Mutations in a minibinder against a Thioclava globin domain-containing protein

The target was a globin domain-containing protein from Thioclava.

Target sequence: MLDKGLTALIRDSYAKALLRRPCLLQDFYLYLLTRHPEMEPLFPRSIARQADKFAGALQLLLSYENAPEDLSRALRQLGRDHRGHGVRAEHYPAVIEALVATLAIQLGRDWTEAYETAWRRFLEFVSREMLAGASDEAA

Starting binder sequence: SFKENLEYMEESLLEARRLAPEHAKLINKMLRKVYRMQRRVKKGKYTREEVADIAEEYLKTLQKAQ

Predicted structure:
Amino acid sequence: MLDKGLTALIRDSYAKALLRRPCLLQDFYLYLLTRHPEMEPLFPRSIARQADKFAGALQLLLSYENAPEDLSRALRQLGRDHRGHGVRAEHYPAVIEALVATLAIQLGRDWTEAYETAWRRFLEFVSREMLAGASDEAA
Amino acid sequence: SFKENLEYMEESLLEARRLAPEHAKLINKMLRKVYRMQRRVKKGKYTREEVADIAEEYLKTLQKAQ
């Protein structure tokens, strides 16, 4: 369950990074796919289109701040959809590492341990819920 | 592909140089690394370490050129 303090740190750091670099999420996908070229078939669209979809998904997930059951349900469906497109469990840590690294580099001296902890906790929760959703349909 | 990712880096750096000419020296240094890597990719002669390094250097260059 996301708490209010964690969500605030995510929104604050994300807003700062986007203000400095509007193409932040395109840089994230560039970083991810350059380091993990085996993941490229999972992202058949252009980096710009993939970044737009990620931004929308992130904003949607954050909008469930006060609706944890709705968030869990949305994440489990998202996990089922990604399994259908070939996403596997080992791909989630690569995404987490790449996004955290991109944010950390972009914020530089303004990147804090609190920001990193919040992002890692959020993304690990997202990963766990998506994997749980991906497993439910097999039963 | 890594080739397409290098093209993205090049385009982004050129746009950054246009928008921030005061950072041209920093950006040109990174562009030279991208051009060198593009030539190495064409010859099939690059390493996993070089791939990891160039992505990180690219991000740091853009951050410094703000």

All structures and outcomes here were computational predictions, with no experiment to confirm them.

Round 1. Tyrosine in place of the binder's Phe2 was strongly favored by the calculation and gave the new working design. In helix 1, phenylalanine had rested against target Thr34, whereas tyrosine also reached Pro37, so the extra length of its hydroxyl may have helped cover this patch. Nearby, binder Asn5 went from hydrogen bonding with Thr34 to lying against it, and binder Tyr8 traded its hydrogen bond to target Gln26 for bonds to Arg21 and Asp27.

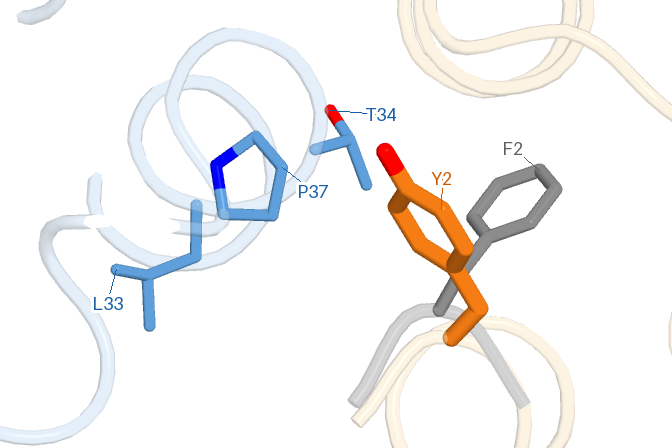
Tyrosine (orange) in place of binder Phe2 (gray), with target Leu33, Thr34 and Pro37 (blue). Dashes in these pictures mark polar contacts in a single prediction; the text counts only contacts that most of the models share.

Round 2. Isoleucine in place of Leu59, in the binder's helix 3, was expected to hurt considerably and was dropped. Both side chains lay against target Asp27, Tyr31 and Ile105, so the contacts did not explain the loss. Isoleucine branches closer to the backbone, which may have suited the helix or the site less well.

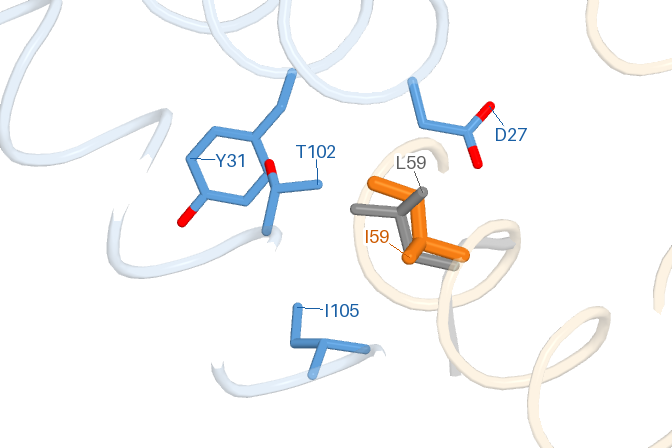
Isoleucine in place of binder Leu59, with target Asp27, Tyr31, Thr102 and Ile105.

Round 3. Arginine in place of the binder's Glu56 was heavily disfavored, and the glutamate stayed. From helix 3 it had only grazed target Tyr31, Arg35 and Ile105. Arginine hydrogen bonded to Tyr31 but brought a positive charge close to Arg35, a likely source of repulsion. Binder Tyr8 also fell back from target Arg21 and Asp27 to Gln26, and binder Ala55 lost contact with target Leu30.

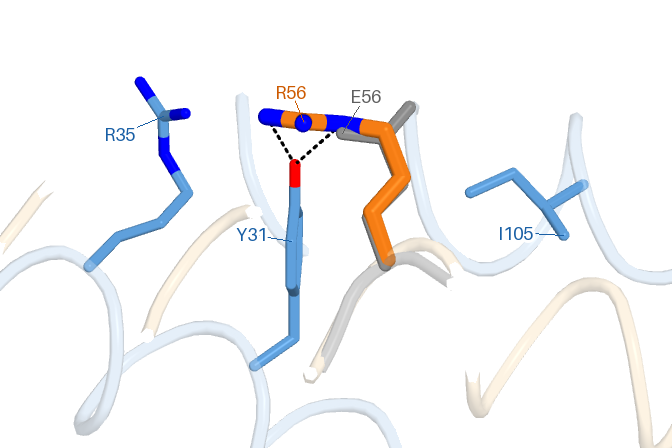
Arginine in place of binder Glu56, with target Tyr31, Arg35 and Ile105.

Round 4. The calculation strongly disfavored leucine in place of the binder's Tyr2, so tyrosine was kept. Where the ring had covered target Thr34 and Pro37, leucine merely brushed Thr34 and Glu40, suggesting that it was too short for the patch. Binder Asn5 and Tyr8 reverted to their original hydrogen bonds with target Thr34 and Gln26, respectively.

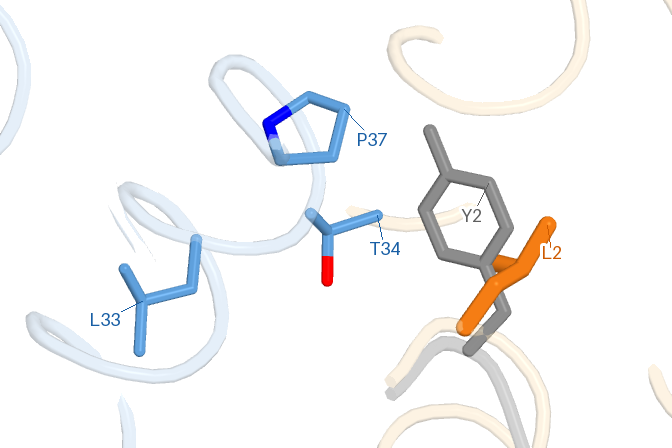
Leucine in place of binder Tyr2, with target Leu33, Thr34 and Pro37.

Round 5. Methionine in place of Arg48, in the binder's helix 3, was expected to hurt and was not kept. Arginine had formed a salt bridge with target Glu38, hydrogen bonded to the backbone of Arg35 and leaned on Pro37. Methionine retained only the Pro37 contact, so nonpolar bulk apparently could not replace arginine's charged tip.

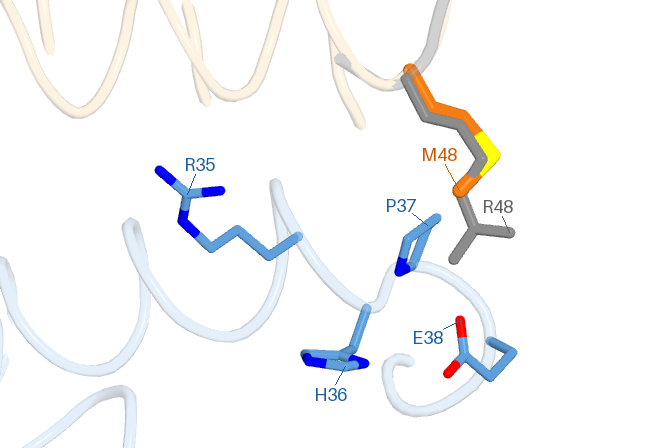
Methionine in place of binder Arg48, with target Arg35, His36, Pro37 and Glu38.

Round 6. Tryptophan in place of the binder's Ser12 was sharply disfavored and was discarded. The small helix 1 serine had hardly reached target Arg21, while tryptophan pressed against Arg21 and Cys23. Its bulk may have disturbed neighboring contacts: binder Tyr8 lost its hydrogen bond to target Arg21, binder Tyr58 lost its bond to target Asp27, and binder Ala55 left target Leu30.

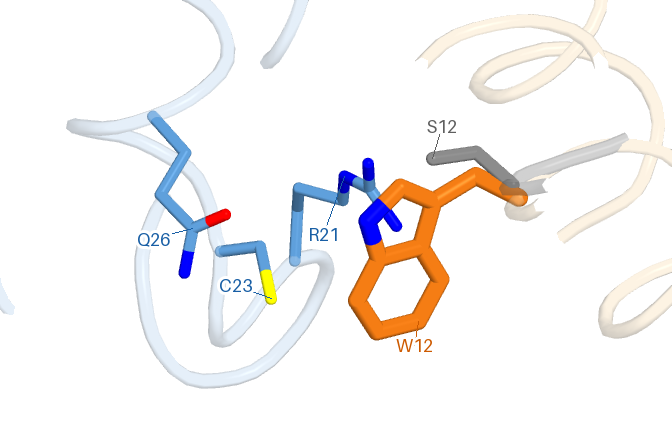
Tryptophan in place of binder Ser12, with target Arg21, Cys23 and Gln26.

Round 7. Glutamate in place of the binder's Leu59 was expected to do substantial harm, and leucine remained. Glutamate met the same target residues, Asp27, Tyr31 and Ile105, but set a negative charge beside Asp27, and binder Tyr58 lost its hydrogen bond to that aspartate. Charge repulsion and a poor match to the largely nonpolar Tyr31 and Ile105 probably both contributed.

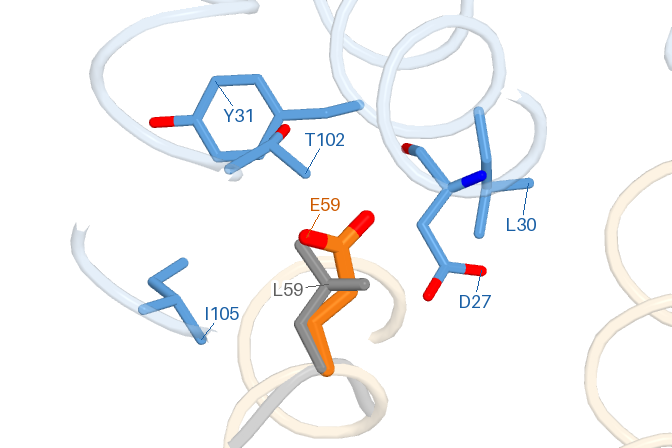
Glutamate in place of binder Leu59, with target Asp27, Leu30, Tyr31, Thr102 and Ile105.

Round 8. Lysine in place of Gln66, the binder's last residue, was strongly disfavored and was set aside. Glutamine had lain along target Arg20 and hydrogen bonded to its backbone and to Gln106. Lysine kept only the backbone bond, and binder Ala55 slipped off target Leu30. A neutral amide, able to both donate and accept hydrogen bonds, seemed better suited to this spot near an arginine.

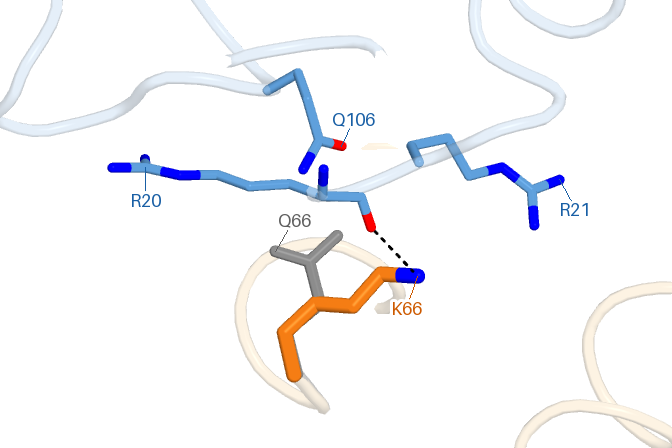
Lysine in place of binder Gln66, with target Arg20, Arg21 and Gln106.

Round 9. Glutamate in place of Met30, in the binder's helix 2, was favored by the calculation and joined Tyr2 in the working design. Neither side chain had lasting contact with the target, so the benefit was presumably indirect, perhaps through the binder's fold or overall charge. Binder Tyr2 gained a hydrogen bond to the backbone of target Thr34, while binder Gln66 stopped lying along target Arg20.

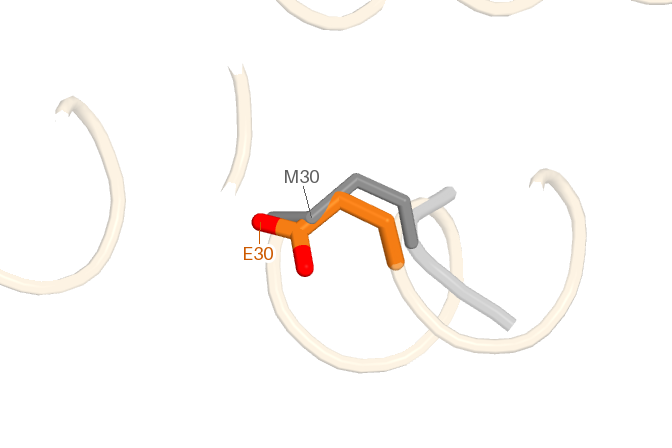
Glutamate in place of binder Met30, with no target residue near enough to show.

Round 10. Histidine in place of the binder's Arg48 was disfavored, leaving the working design unchanged. Arginine had rested against target Arg35 and Pro37 and paired with Glu38, but histidine held only Pro37. Being shorter and mostly uncharged, it was probably a poor substitute in the salt bridge.

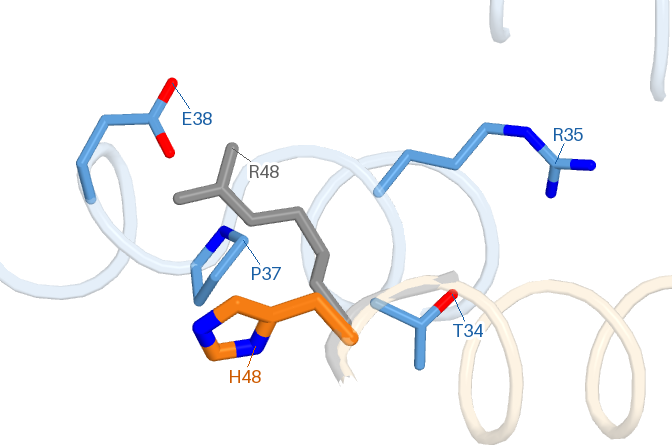
Histidine in place of binder Arg48, with target Thr34, Arg35, Pro37 and Glu38.

Round 11. Glutamine in place of Glu22, in a binder loop, was expected to hurt greatly and was not adopted. Glutamate had made no consistent contact with the target. With glutamine the binder sat differently, position 22 grazed target Asp12, and binder Ala55 and Glu56 lost their respective contacts with target Leu30 and Tyr31. The contacts did not reveal why removing this charge moved the binder.

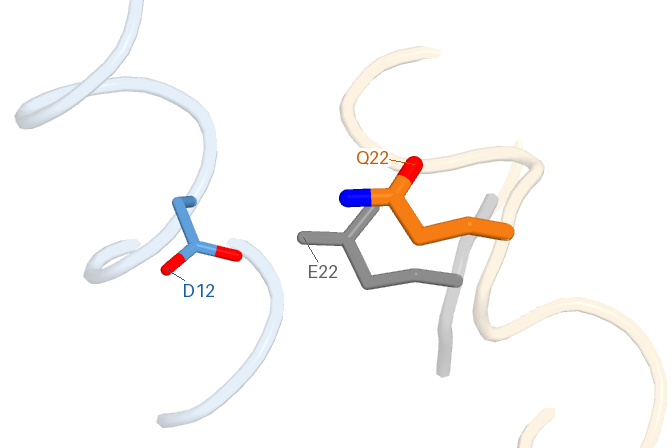
Glutamine in place of binder Glu22, with target Asp12 and the earlier binder overlaid on the new pose.

Round 12. Leucine in place of the binder's Ile54 was essentially neutral in the calculation, and isoleucine was retained. This helix 3 position did not engage the target with either side chain. The hydrogen bond from binder Tyr2 to the backbone of target Thr34 disappeared, suggesting that this bond alone was not decisive.

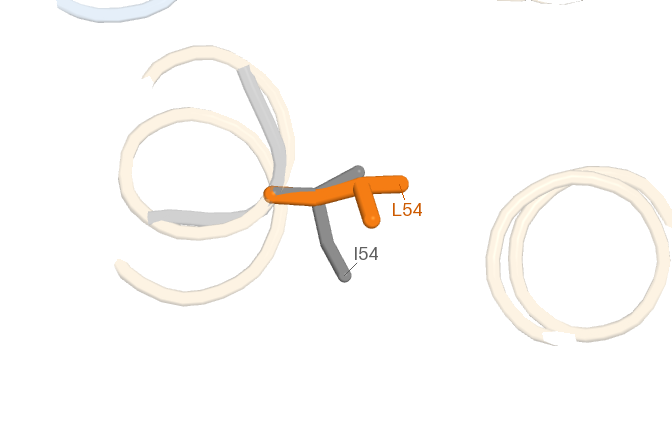
Leucine in place of binder Ile54, with no target residue close by.

Round 13. Isoleucine in place of Val41, in the binder's helix 2, was expected to hurt, so valine stayed. Neither made steady contact with the target, and nothing at the interface accounted for the result. The extra carbon may have fitted poorly within the binder itself.

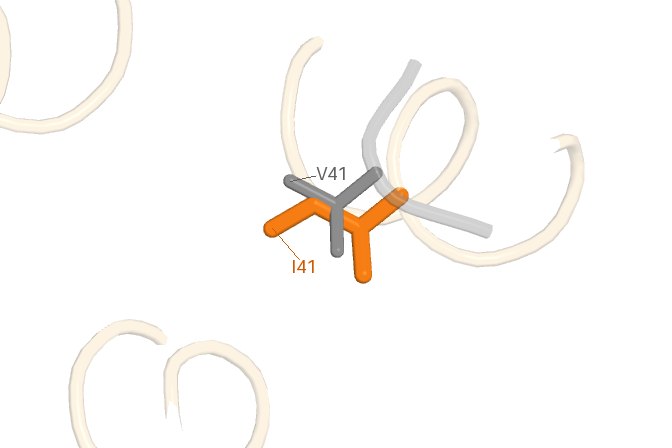
Isoleucine in place of binder Val41, with no target residue near enough to draw.

Round 14. Glutamine in place of the binder's Glu49 made little predicted difference and was not carried forward. Neither residue at this helix 3 position held on to the target, so its charge seemed to matter little. Binder Gln66 regained its side-chain contact with target Arg20, to no evident benefit.

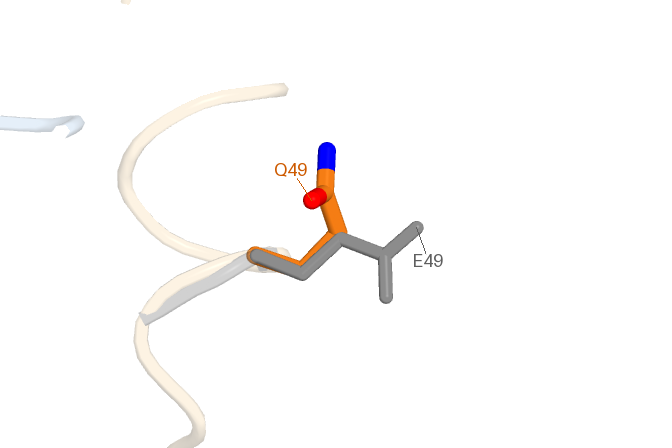
Glutamine in place of binder Glu49, with no target residue in range.

Round 15. Arginine in place of Lys45, in a binder loop, left the prediction about level, and the working design kept lysine. The mutation preserved the positive charge and neither side chain settled against the target, which probably explained the tolerance.

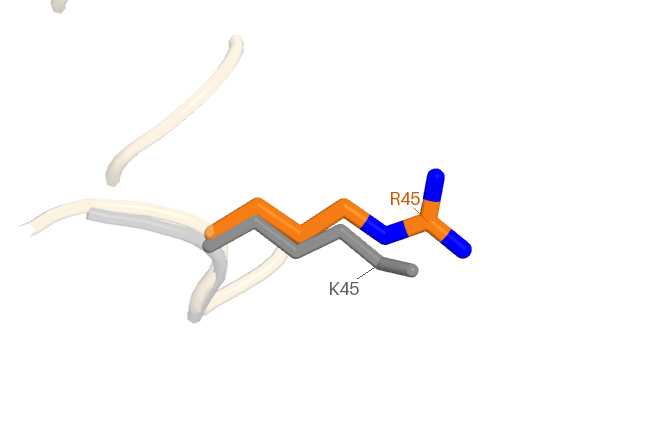
Arginine in place of binder Lys45, with no target residue nearby.

Round 16. The calculation disfavored lysine in place of the binder's Arg48, and arginine again remained. Lysine touched target Pro37 but lost the Arg35 contact and the Glu38 salt bridge, while binder Ala55 came away from target Leu30. Together with methionine and histidine, this suggested that the site needed arginine's reach and broad guanidinium group as well as a positive charge.

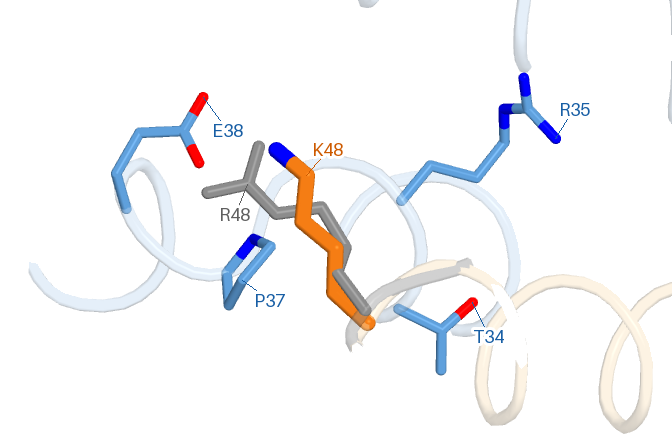
Lysine in place of binder Arg48, with target Thr34, Arg35, Pro37 and Glu38.

Round 17. Phenylalanine in place of the binder's Tyr2, undoing the first mutation with Glu30 now present, was strongly disfavored and was dropped. The ring still met target Thr34 but lost Pro37 and the hydrogen bond to the Thr34 backbone. The binder shifted, its Asn5 no longer lay against Thr34, and its Tyr8 lost the bonds to target Arg21 and Asp27. The hydroxyl thus appeared to help seat helix 1.

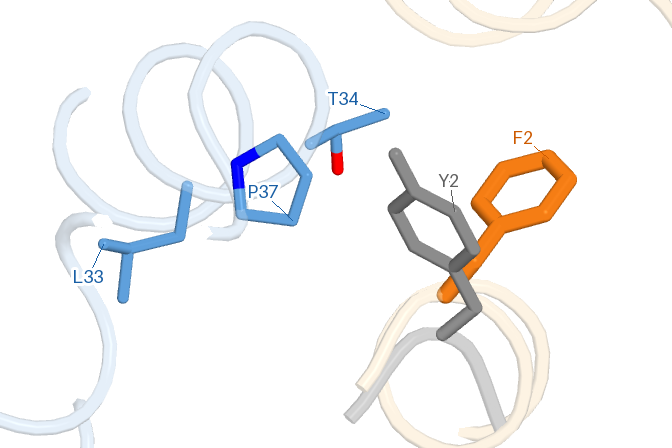
Phenylalanine in place of binder Tyr2, with target Leu33, Thr34 and Pro37.

Round 18. Aspartate in place of the binder's Glu56 was expected to hurt markedly, so glutamate was kept. In the working design it now lay against target Tyr31 and formed a salt bridge with Arg35. Aspartate, one carbon shorter, scarcely reached either, and binder Ala55 and Lys60 lost their respective contacts with target Leu30 and Ile105. Given the earlier arginine result, both charge and length seemed to matter.

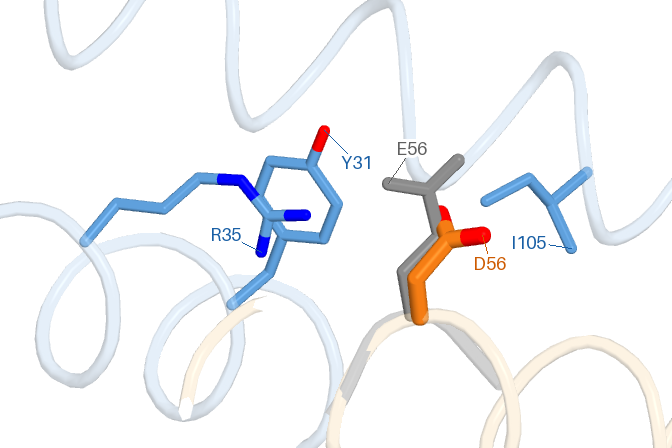
Aspartate in place of binder Glu56, with target Tyr31, Arg35 and Ile105.

Round 19. Phenylalanine in place of Val51, in the binder's helix 3, was heavily disfavored and was not kept. Both residues sat against target Thr34, but with phenylalanine, binder Tyr2 lost its contact and backbone hydrogen bond there, and binder Glu56 left target Tyr31. The larger ring probably crowded a site that several binder residues shared.

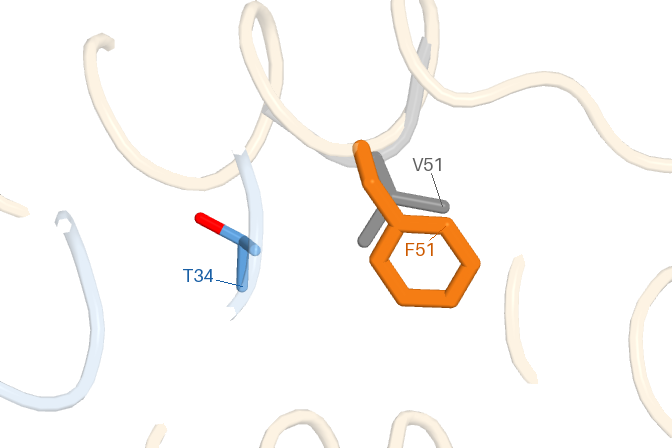
Phenylalanine in place of binder Val51, with target Thr34.

The best design overall was the one from round 9, with tyrosine in place of Phe2 and glutamate in place of Met30. The calculation favored it greatly over the starting binder and modelled its interface with confidence.

Final binder sequence: SYKENLEYMEESLLEARRLAPEHAKLINKELRKVYRMQRRVKKGKYTREEVADIAEEYLKTLQKAQ

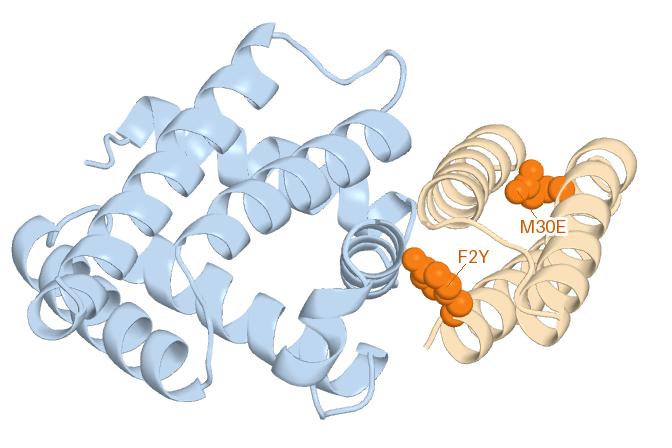
The final complex, with the target in pale blue, the binder in pale orange and the mutated side chains, Tyr2 and Glu30, as orange spheres.

The predictions favored a binder whose helices 1 and 3 closed around target Leu30 and Thr34, using Asn5, Tyr8, Met9, Val51, Ala55 and Tyr58. Binder position 2 called for tyrosine to span target Thr34 and Pro37, and position 59 for leucine against target Tyr31 and Ile105. Around this center, the favored design had binder Arg48 paired with target Glu38, binder Glu56 paired with target Arg35, and binder Gln66 hydrogen bonded to target Gln106. Binder Tyr8 and Tyr58 hydrogen bonded to target Arg21 and Asp27, though neither was itself mutated. Away from the interface, the calculation preferred glutamate at binder positions 22 and 30 and valine at 41, and tolerated conservative mutations at 45, 49 and 54.

The predictions argued against large aromatic side chains at binder positions 12 and 51, a positive charge facing target Arg35, a negative charge beside target Asp27, and lysine at the binder's end. At binder positions 2, 48, 56 and 59, even close chemical relatives were expected to hurt, suggesting that this target needed a side chain's length and shape matched as closely as its chemistry.